A binder for this NadR/Ttd14 AAA domain-containing protein from Lewinellaceae has to cover a chemically mixed surface. Aliphatic and aromatic side chains on helices and a short strand lie among arginines and glutamates, so burying the nonpolar patches risks cutting nearby charges off from water. All structures and binding outcomes here come from computed models of the complex, not from measurements.

Target sequence: MKILITGPESSGKSTLARRLAIALSGTYVPEFAREYLAERNGEYEREDLVAILRGQQNLERAAELSGRSPLVCDTGALVLYVWSQVKYGAAHPLITQAVAKMDYDHIFLCAPDLPWAPDPLREHSDPADRQAIFDRYVAVLEDFGLSYRVVAGEDRLGGVLRGVGK

Starting minibinder, 64 residues: MEVEFIERPDYRAARIRLGDILAVVVFSLGISAVLFHPPKAEGLYPGEFWEKVRETRERFEREQ

Structure prediction before any mutation:
Amino acid sequence: MKILITGPESSGKSTLARRLAIALSGTYVPEFAREYLAERNGEYEREDLVAILRGQQNLERAAELSGRSPLVCDTGALVLYVWSQVKYGAAHPLITQAVAKMDYDHIFLCAPDLPWAPDPLREHSDPADRQAIFDRYVAVLEDFGLSYRVVAGEDRLGGVLRGVGK
Amino acid sequence: MEVEFIERPDYRAARIRLGDILAVVVFSLGISAVLFHPPKAEGLYPGEFWEKVRETRERFEREQ
Repeated sequence: MKILITGPESSGKSTLARRLAIALSGTYVPEFAREYLAERNGEYEREDLVAILRGQQNLERAAELSGRSPLVCDTGALVLYVWSQVKYGAAHPLITQAVAKMDYDHIFLCAPDLPWAPDPLREHSDPADRQAIFDRYVAVLEDFGLSYRVVAGEDRLGGVLRGVGK
Repeated sequence: MEVEFIERPDYRAARIRLGDILAVVVFSLGISAVLFHPPKAEGLYPGEFWEKVRETRERFEREQ
């Protein structure tokens, strides 16, 4: 069984993915991009998103060596597709193909946490930007005909556990 | 403590086991990454386990 936890930045997806892996006695698969970009001081070009895709795919395959199911993946091709659209206006054909070939048994899309903003005229963070990114995830998932479940509210772990039949 | 090295066309890996604790060290595209079971906060595994993980990451990086 493979589970994808995805969503906008600061949506709590990595914490949720880790907790779900613990609860199911499975394997947490971390983001390859974090290690990749650390080696490059956070700098990247368009081509680096394809390299990150390959590294993430290798990491998902290597995770099978744990012998522990399910795999709970913190990212996949979908985040790279959305990232490419936002940064460059389009995704590389290899990233598009990878989204079309995604084989997760469950996809959970984390709703954006609304920033607590006591003075919206002074805040540089914009909840509308997180909502726009979330809406793009929905549009992409629907365009590719992928089944997914939105995760929101106070008991996100309980929600994903019920979603996988636990 | 058990260590098994695995070669694949697109990556190298090592499975490190100490009782119920497991790490998979993965070397791909010149980058090492580690998957832990259970996925716990740093400092919750025995020191000899952390040392083997670190040693294995360094070995992979040195050999490339």

## Trial 1: V24T+L29Y

Binder V24, on strand 3, rests against target L65 and S66, and loop residue L29 against target F32, A51 and R54. With both mutated, predicted binding is much stronger, and the pair is carried forward. In a shifted pose, T24 touches target A62 and L65 and hydrogen-bonds to S66, while Y29 lies against target R54. Threonine may suit this partly polar spot by adding a hydroxyl to a valine-like shape, but neither mutation is tested alone.

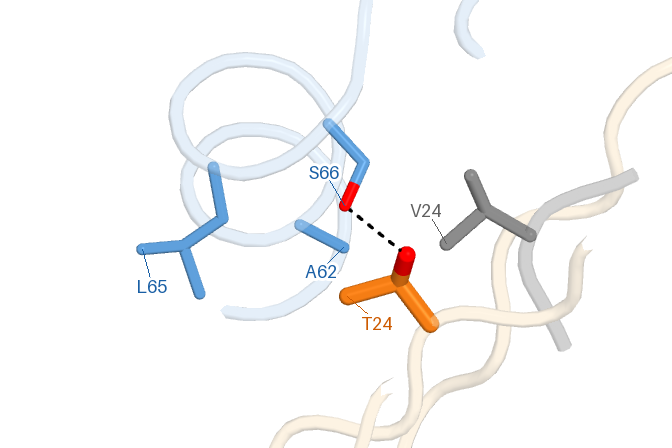
V24T, with the old side chain in gray, the new one in orange, and target A62, L65 and S66 in blue. Throughout, dashed lines are the polar contacts of just the one model drawn; the text goes by what most predictions agree on, which may be fewer bonds.

## Trial 2: Y11F+I31M

In the best design so far, Y11 touches target R61, while I31 contacts target F32, A51 and R54 and hydrogen-bonds through its backbone to N58. Computed binding goes down sharply, and the pair is dropped. F11 spreads over target N58, R61, A62 and L65, and M31 moves to target F32, E35, Y36 and E39. The shift costs binder T24 its contacts, which may outweigh the new packing.

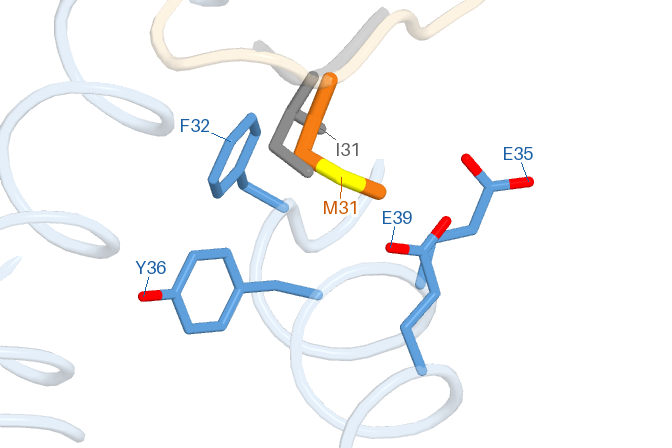
I31M near target F32, E35, Y36 and E39, with the old binder laid onto the new pose.

## Trial 3: P39Y+W50M

Neither P39, in a binder loop, nor W50, in its helix, has a lasting contact with the target. The variant ranks better and becomes the best design so far. Y39 lies against target R18, A21, I22 and Y28 and forms a backbone-to-backbone hydrogen bond with G26, while M50 stays out of the interface. Tyrosine offers an aromatic ring and the backbone NH that proline lacks, making it the likelier contributor, though it is not isolated. The pose also shifts, leaving binder I31 against target F32, E35, Y36 and E39.

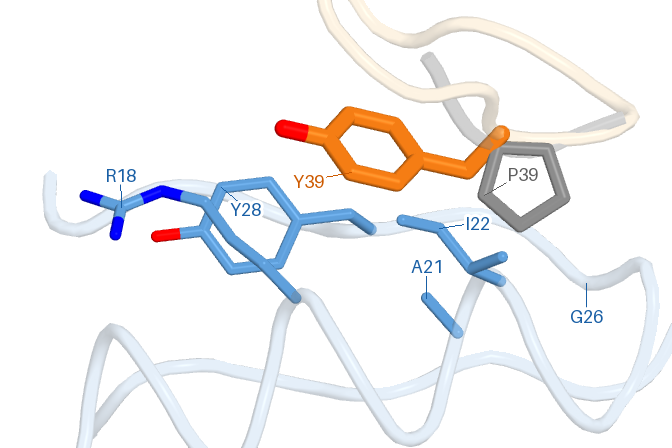
P39Y among target R18, A21, I22, G26 and Y28, with the old binder laid onto the new pose.

## Trial 4: V26A+A33V

Binder V26 and A33, on strands 3 and 4, both touch target L59. Predicted binding is about the same, and neither mutation is kept. A26 only grazes target L59 and A62, whereas V33 reaches target P30, F32 and L59. Bulk gained on one strand may offset bulk lost on the other.

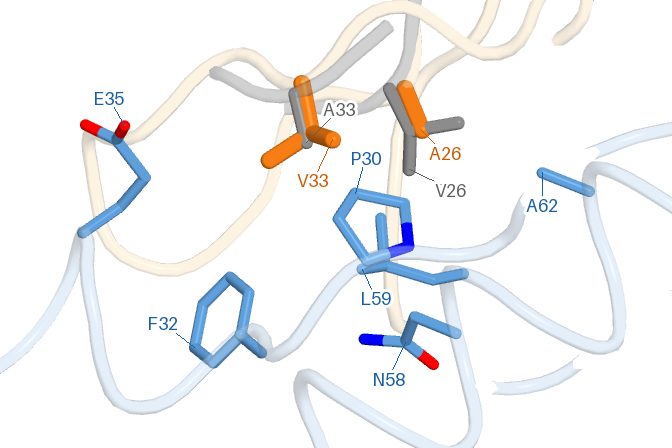
V26A+A33V with target P30, F32, E35, N58, L59 and A62.

## Trial 5: R8N+L22I

Binder R8 brushes target R61 and L65, and L22 leans on target R68. The modelled interaction is essentially unchanged, so the pair is set aside. N8 makes no lasting contact, and I22 still meets target R68, although binder D20 loses its hydrogen bond to that arginine. Either aliphatic isomer seems adequate here.

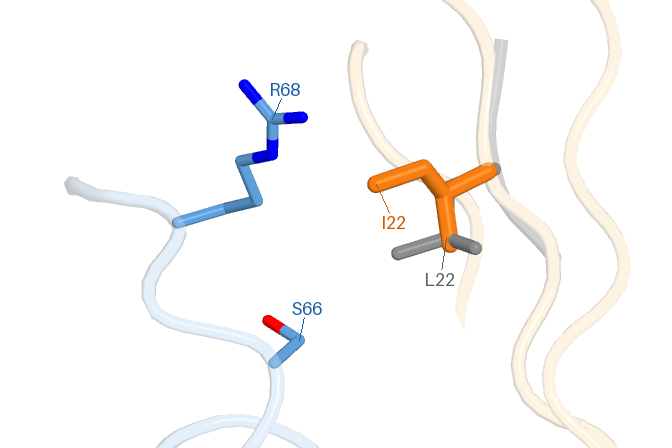
L22I beside target S66 and R68.

## Trial 6: D20P+L35K

The backbone of binder D20 hydrogen-bonds to target R68, and L35, on strand 4, sits on target V29, A62 and A63. These mutations are predicted to weaken binding greatly and are discarded. The binder adopts a different pose, with P20 free of the target and K35 touching target G145 and L146 and bonding to the backbone of M102. The cost of burying a charge on the original nonpolar patch is a plausible cause, though proline may also distort its loop.

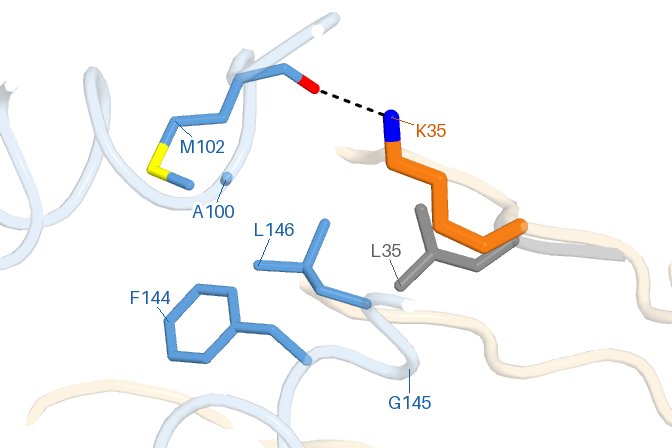
L35K near target A100, M102, F144, G145 and L146, with the old binder laid onto the new pose.

## Trial 7: Y11F+R17Y

On binder strand 2, Y11 contacts target N58 and A62, and R17 puts a positive charge near target R68. Computed binding holds level, and the pair is not kept. F11 retains the same partners, suggesting the hydroxyl is dispensable, and Y17 skims target R68, removing the like charge to no evident benefit. This points toward I31M as the problem in trial 2, although the parent design differs.

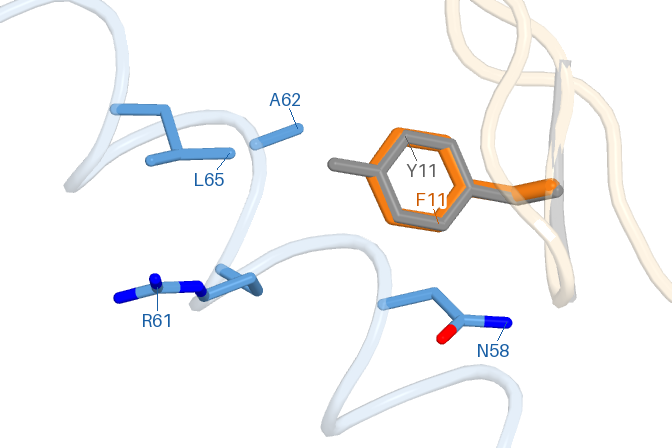
Y11F with target N58, R61, A62 and L65.

## Trial 8: I31E+A33P

On binder strand 4, I31 nestles against target F32, E35, Y36 and E39, and A33 touches target L59. The variant ranks far worse and is dropped. It cannot be placed reliably on the target, so its contacts are unknown. Glutamate would probably be repelled by the target's acidic side chains, and proline may disrupt the strand's hydrogen bonding.

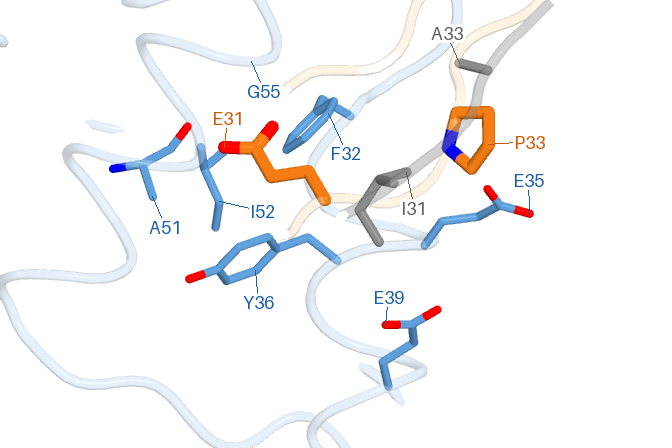
I31E+A33P laid onto the earlier design's pose, near target F32, E35, Y36 and E39.

## Trial 9: R8I+D10S

Binder R8 lies at the fringe of target R61 and L65, while D10 forms a salt bridge with target R61 and a backbone hydrogen bond to N58. Predicted binding hardly moves, and the best design so far stands. I8 is disengaged, and S10 keeps only the backbone bond. The salt bridge appears to add little, as is common for charge pairs exposed to water.

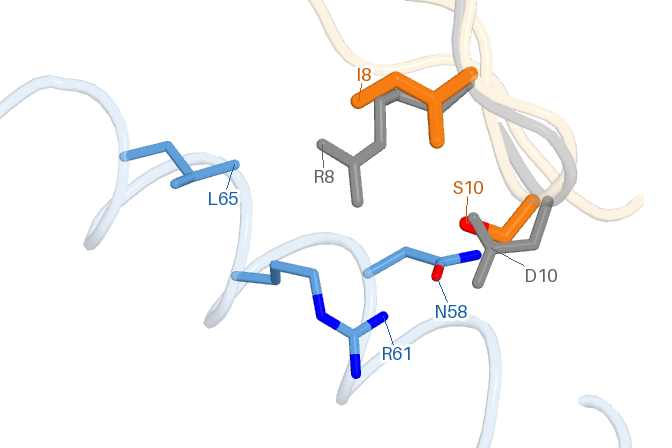
R8I+D10S with target N58, R61 and L65.

## Trial 10: S28L+L35W

Binder S28 hydrogen-bonds to target N58, and L35 covers target V29, A62 and A63. The modelled interaction gets much weaker, and both mutations are rejected. No dependable binding arrangement emerges. Tryptophan may be too large for the space at position 35, and leucine at 28 has no hydroxyl to offer target N58; either could account for the loss.

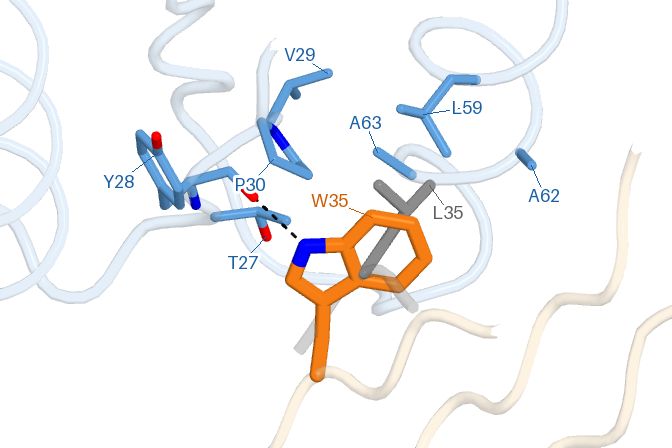
L35W with target T27, Y28, V29, P30, L59, A62 and A63.

## Trial 11: R8L+S28T

Binder R8 makes glancing contact with target R61 and L65, and S28 is hydrogen-bonded to target N58. The variant ranks about the same and is not adopted. L8 finds no stable partner, while T28 preserves the bond and adds packing against target F32 and N58. There seems to be room for threonine's extra methyl group, but little reward for it.

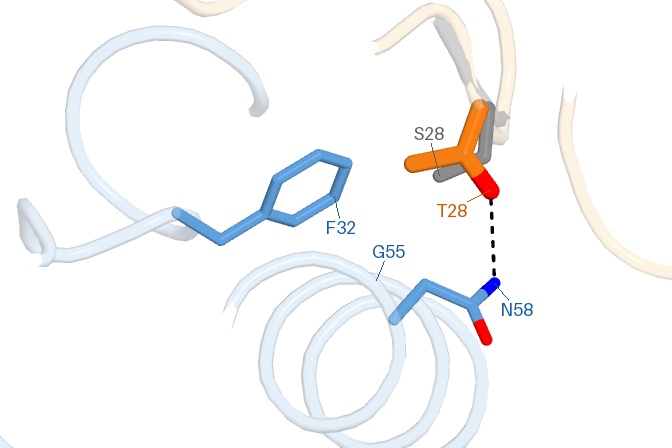
S28T beside target F32, G55 and N58.

## Trial 12: D10S+I31K

Binder D10 engages target N58 and R61, and I31 contacts target F32, E35, Y36 and E39. Predicted binding is weaker, so the pair is dropped. The pose shifts, S10 loses touch with the target, and K31 makes only a backbone hydrogen bond to target N58, pairing with neither glutamate. Since D10S is tolerated in trial 9, lysine is the likelier cause, suggesting that this patch favors nonpolar packing over an opposite charge.

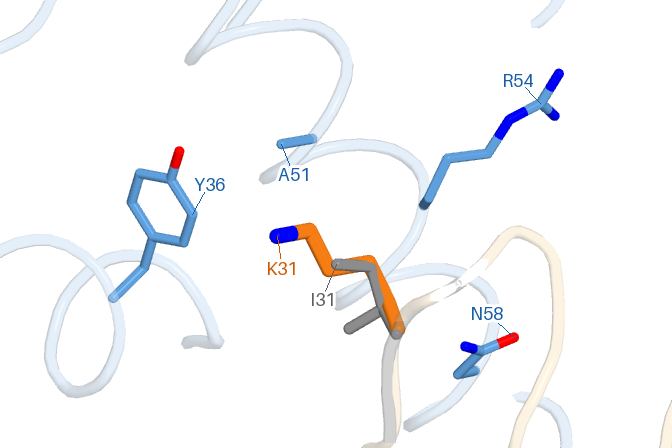
I31K near target Y36, A51, R54 and N58, with the old binder laid onto the new pose.

## Trial 13: Y11W+A33M

Binder Y11 lies on target N58 and A62, and A33 on target L59. Computed binding stays much as it was, and neither mutation is retained. W11 hydrogen-bonds to target N58 and also covers R61, A62 and L65, while M33 reaches target P30, F32, E35 and L59. Both larger residues fit, but binder D10 and R15 lose hydrogen bonds, perhaps cancelling any gain.

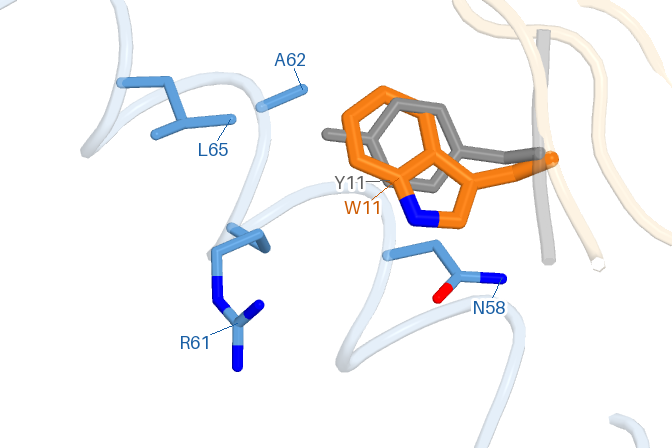
Y11W with target N58, R61, A62 and L65.

## Trial 14: T24P+I31V

Binder T24 now only skims target A62 and S66, while I31 sits against target F32, E35, Y36 and E39. Computed binding goes down steeply, and the variant is discarded. Its position on the target is too uncertain to assign contacts. Proline may deform strand 3 and valine may underfill the space left by isoleucine, but the effects cannot be separated.

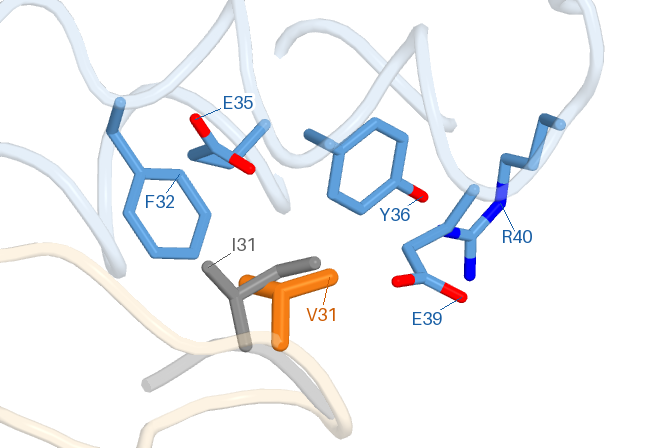
I31V with target F32, E35, Y36, E39 and R40.

## Trial 15: R8K+S32D

Binder R8 lightly touches target R61 and L65, and S32, on strand 4, has no regular target partner. The pair is predicted to weaken binding and is left behind. K8 makes no lasting contact, D32 grazes target F32, and binder L35 loses its contact with target V29. Other replacements at position 8 are tolerated, so suspicion falls on aspartate, a poor strand former, though the contacts give no clear explanation.

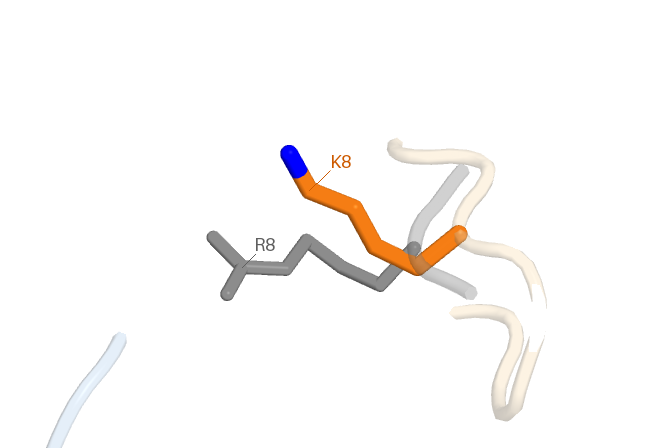
R8K, with the old binder laid onto the new pose and no target residue close enough to draw.

## Trial 16: D10Q+R15K

Binder D10 bonds to target N58 and R61, while R15 touches target S66 and hydrogen-bonds to the backbone of A62. Predicted binding is little changed, and the mutations are not carried forward. Q10 keeps the backbone bond to target N58 without the salt bridge, and K15 merely brushes target L65 and S66. Neither original side chain seems essential.

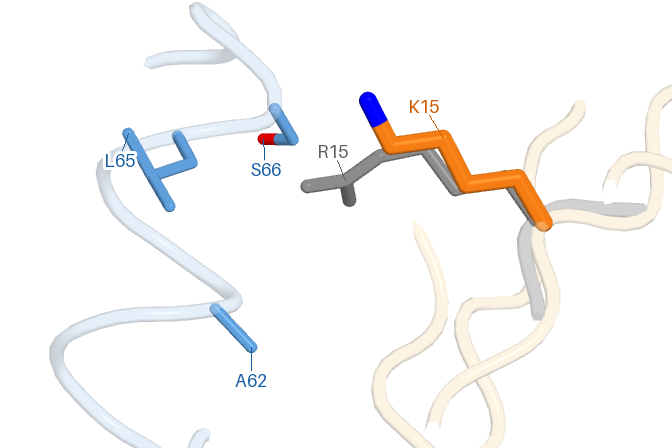
R15K beside target A62, L65 and S66.

## Trial 17: L22Y+P38Y

Binder L22 rests on target R68, and loop residue P38 on target S25. The variant ranks worse and is dropped. Y22 still touches target R68 and bonds to the backbone of S66. Y38 contacts target A21, I22, S25 and Y28, with backbone hydrogen bonds to G26 and R68. These added contacts do not explain the decline, though Y38 may compete for the surface used by binder Y39, and binder Y29 loses contact with target F32.

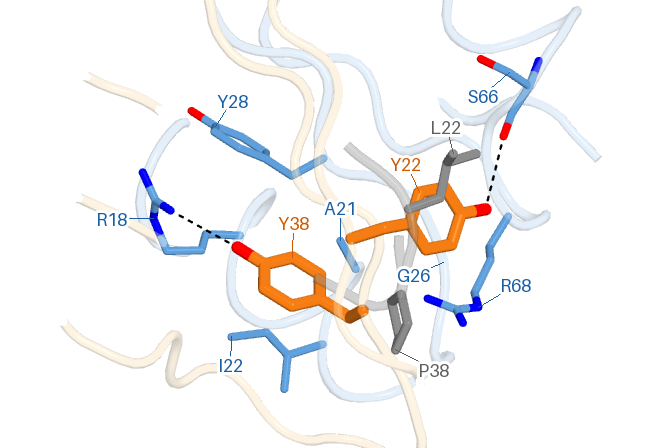
L22Y+P38Y with target R18, A21, I22, G26, Y28, S66 and R68.

## Trial 18: D20L+K40L

In the binder's loops, D20 makes a backbone hydrogen bond to target R68, and K40 just reaches target I22. Predicted binding is far weaker, and the pair is rejected. The model gives no trustworthy placement, and the modest original contacts do not explain so large a loss. Replacing charged loop residues with leucines might alter the turns or favor competing poses.

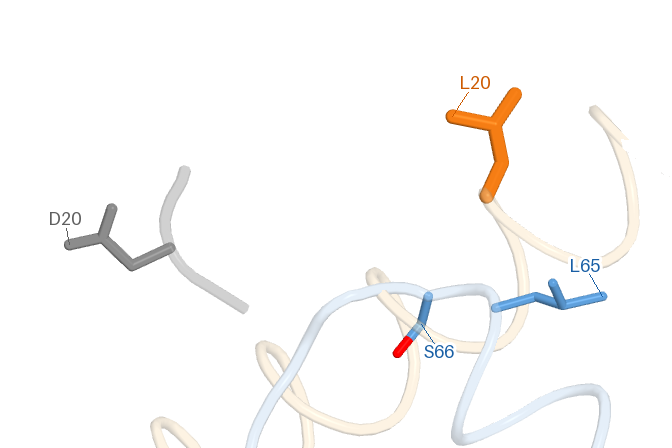
D20L laid onto the earlier design's pose, near target L65 and S66.

## The resulting design and what the target favors

The best design overall comes from trial 3 and carries V24T+L29Y+P39Y+W50M. Its predicted binding is much stronger than that of the starting design, and its interface is modelled with confidence.

Final sequence: MEVEFIERPDYRAARIRLGDILATVVFSYGISAVLFHPYKAEGLYPGEFMEKVRETRERFEREQ

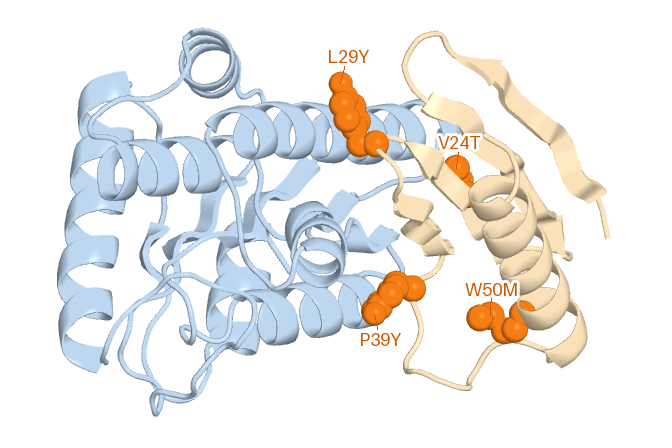
The final complex, with the target in pale blue, the binder in pale orange and side chains that differ from the start as orange spheres.

The predictions favor a sheet that presents medium-sized aliphatic side chains: isoleucine at binder position 31 against target F32 and Y36, and leucine at 35 against target V29, A62 and A63. Binder positions 26 and 33 cover target L59 and accept some variation in nonpolar size. Around this core, the favored design has tyrosine at 39 by target I22 and Y28, tyrosine at 29 by target F32 and R54, and threonine at 24, each introduced as part of a pair. An aromatic ring at 11 and a small hydroxyl side chain at 28 suit the area around target N58. The binder's charges at 8, 10 and 17 appear dispensable.

Because mutations come in pairs, the warnings are inferences. The predictions disfavor variants with charge at binder positions 31, 32 or 35, any tested replacement of I31, bulky residues at 28 and 35 together, proline within the contacting strands, or leucines at loop positions 20 and 40 together. They favor keeping the nonpolar core seated over simply adding contacts.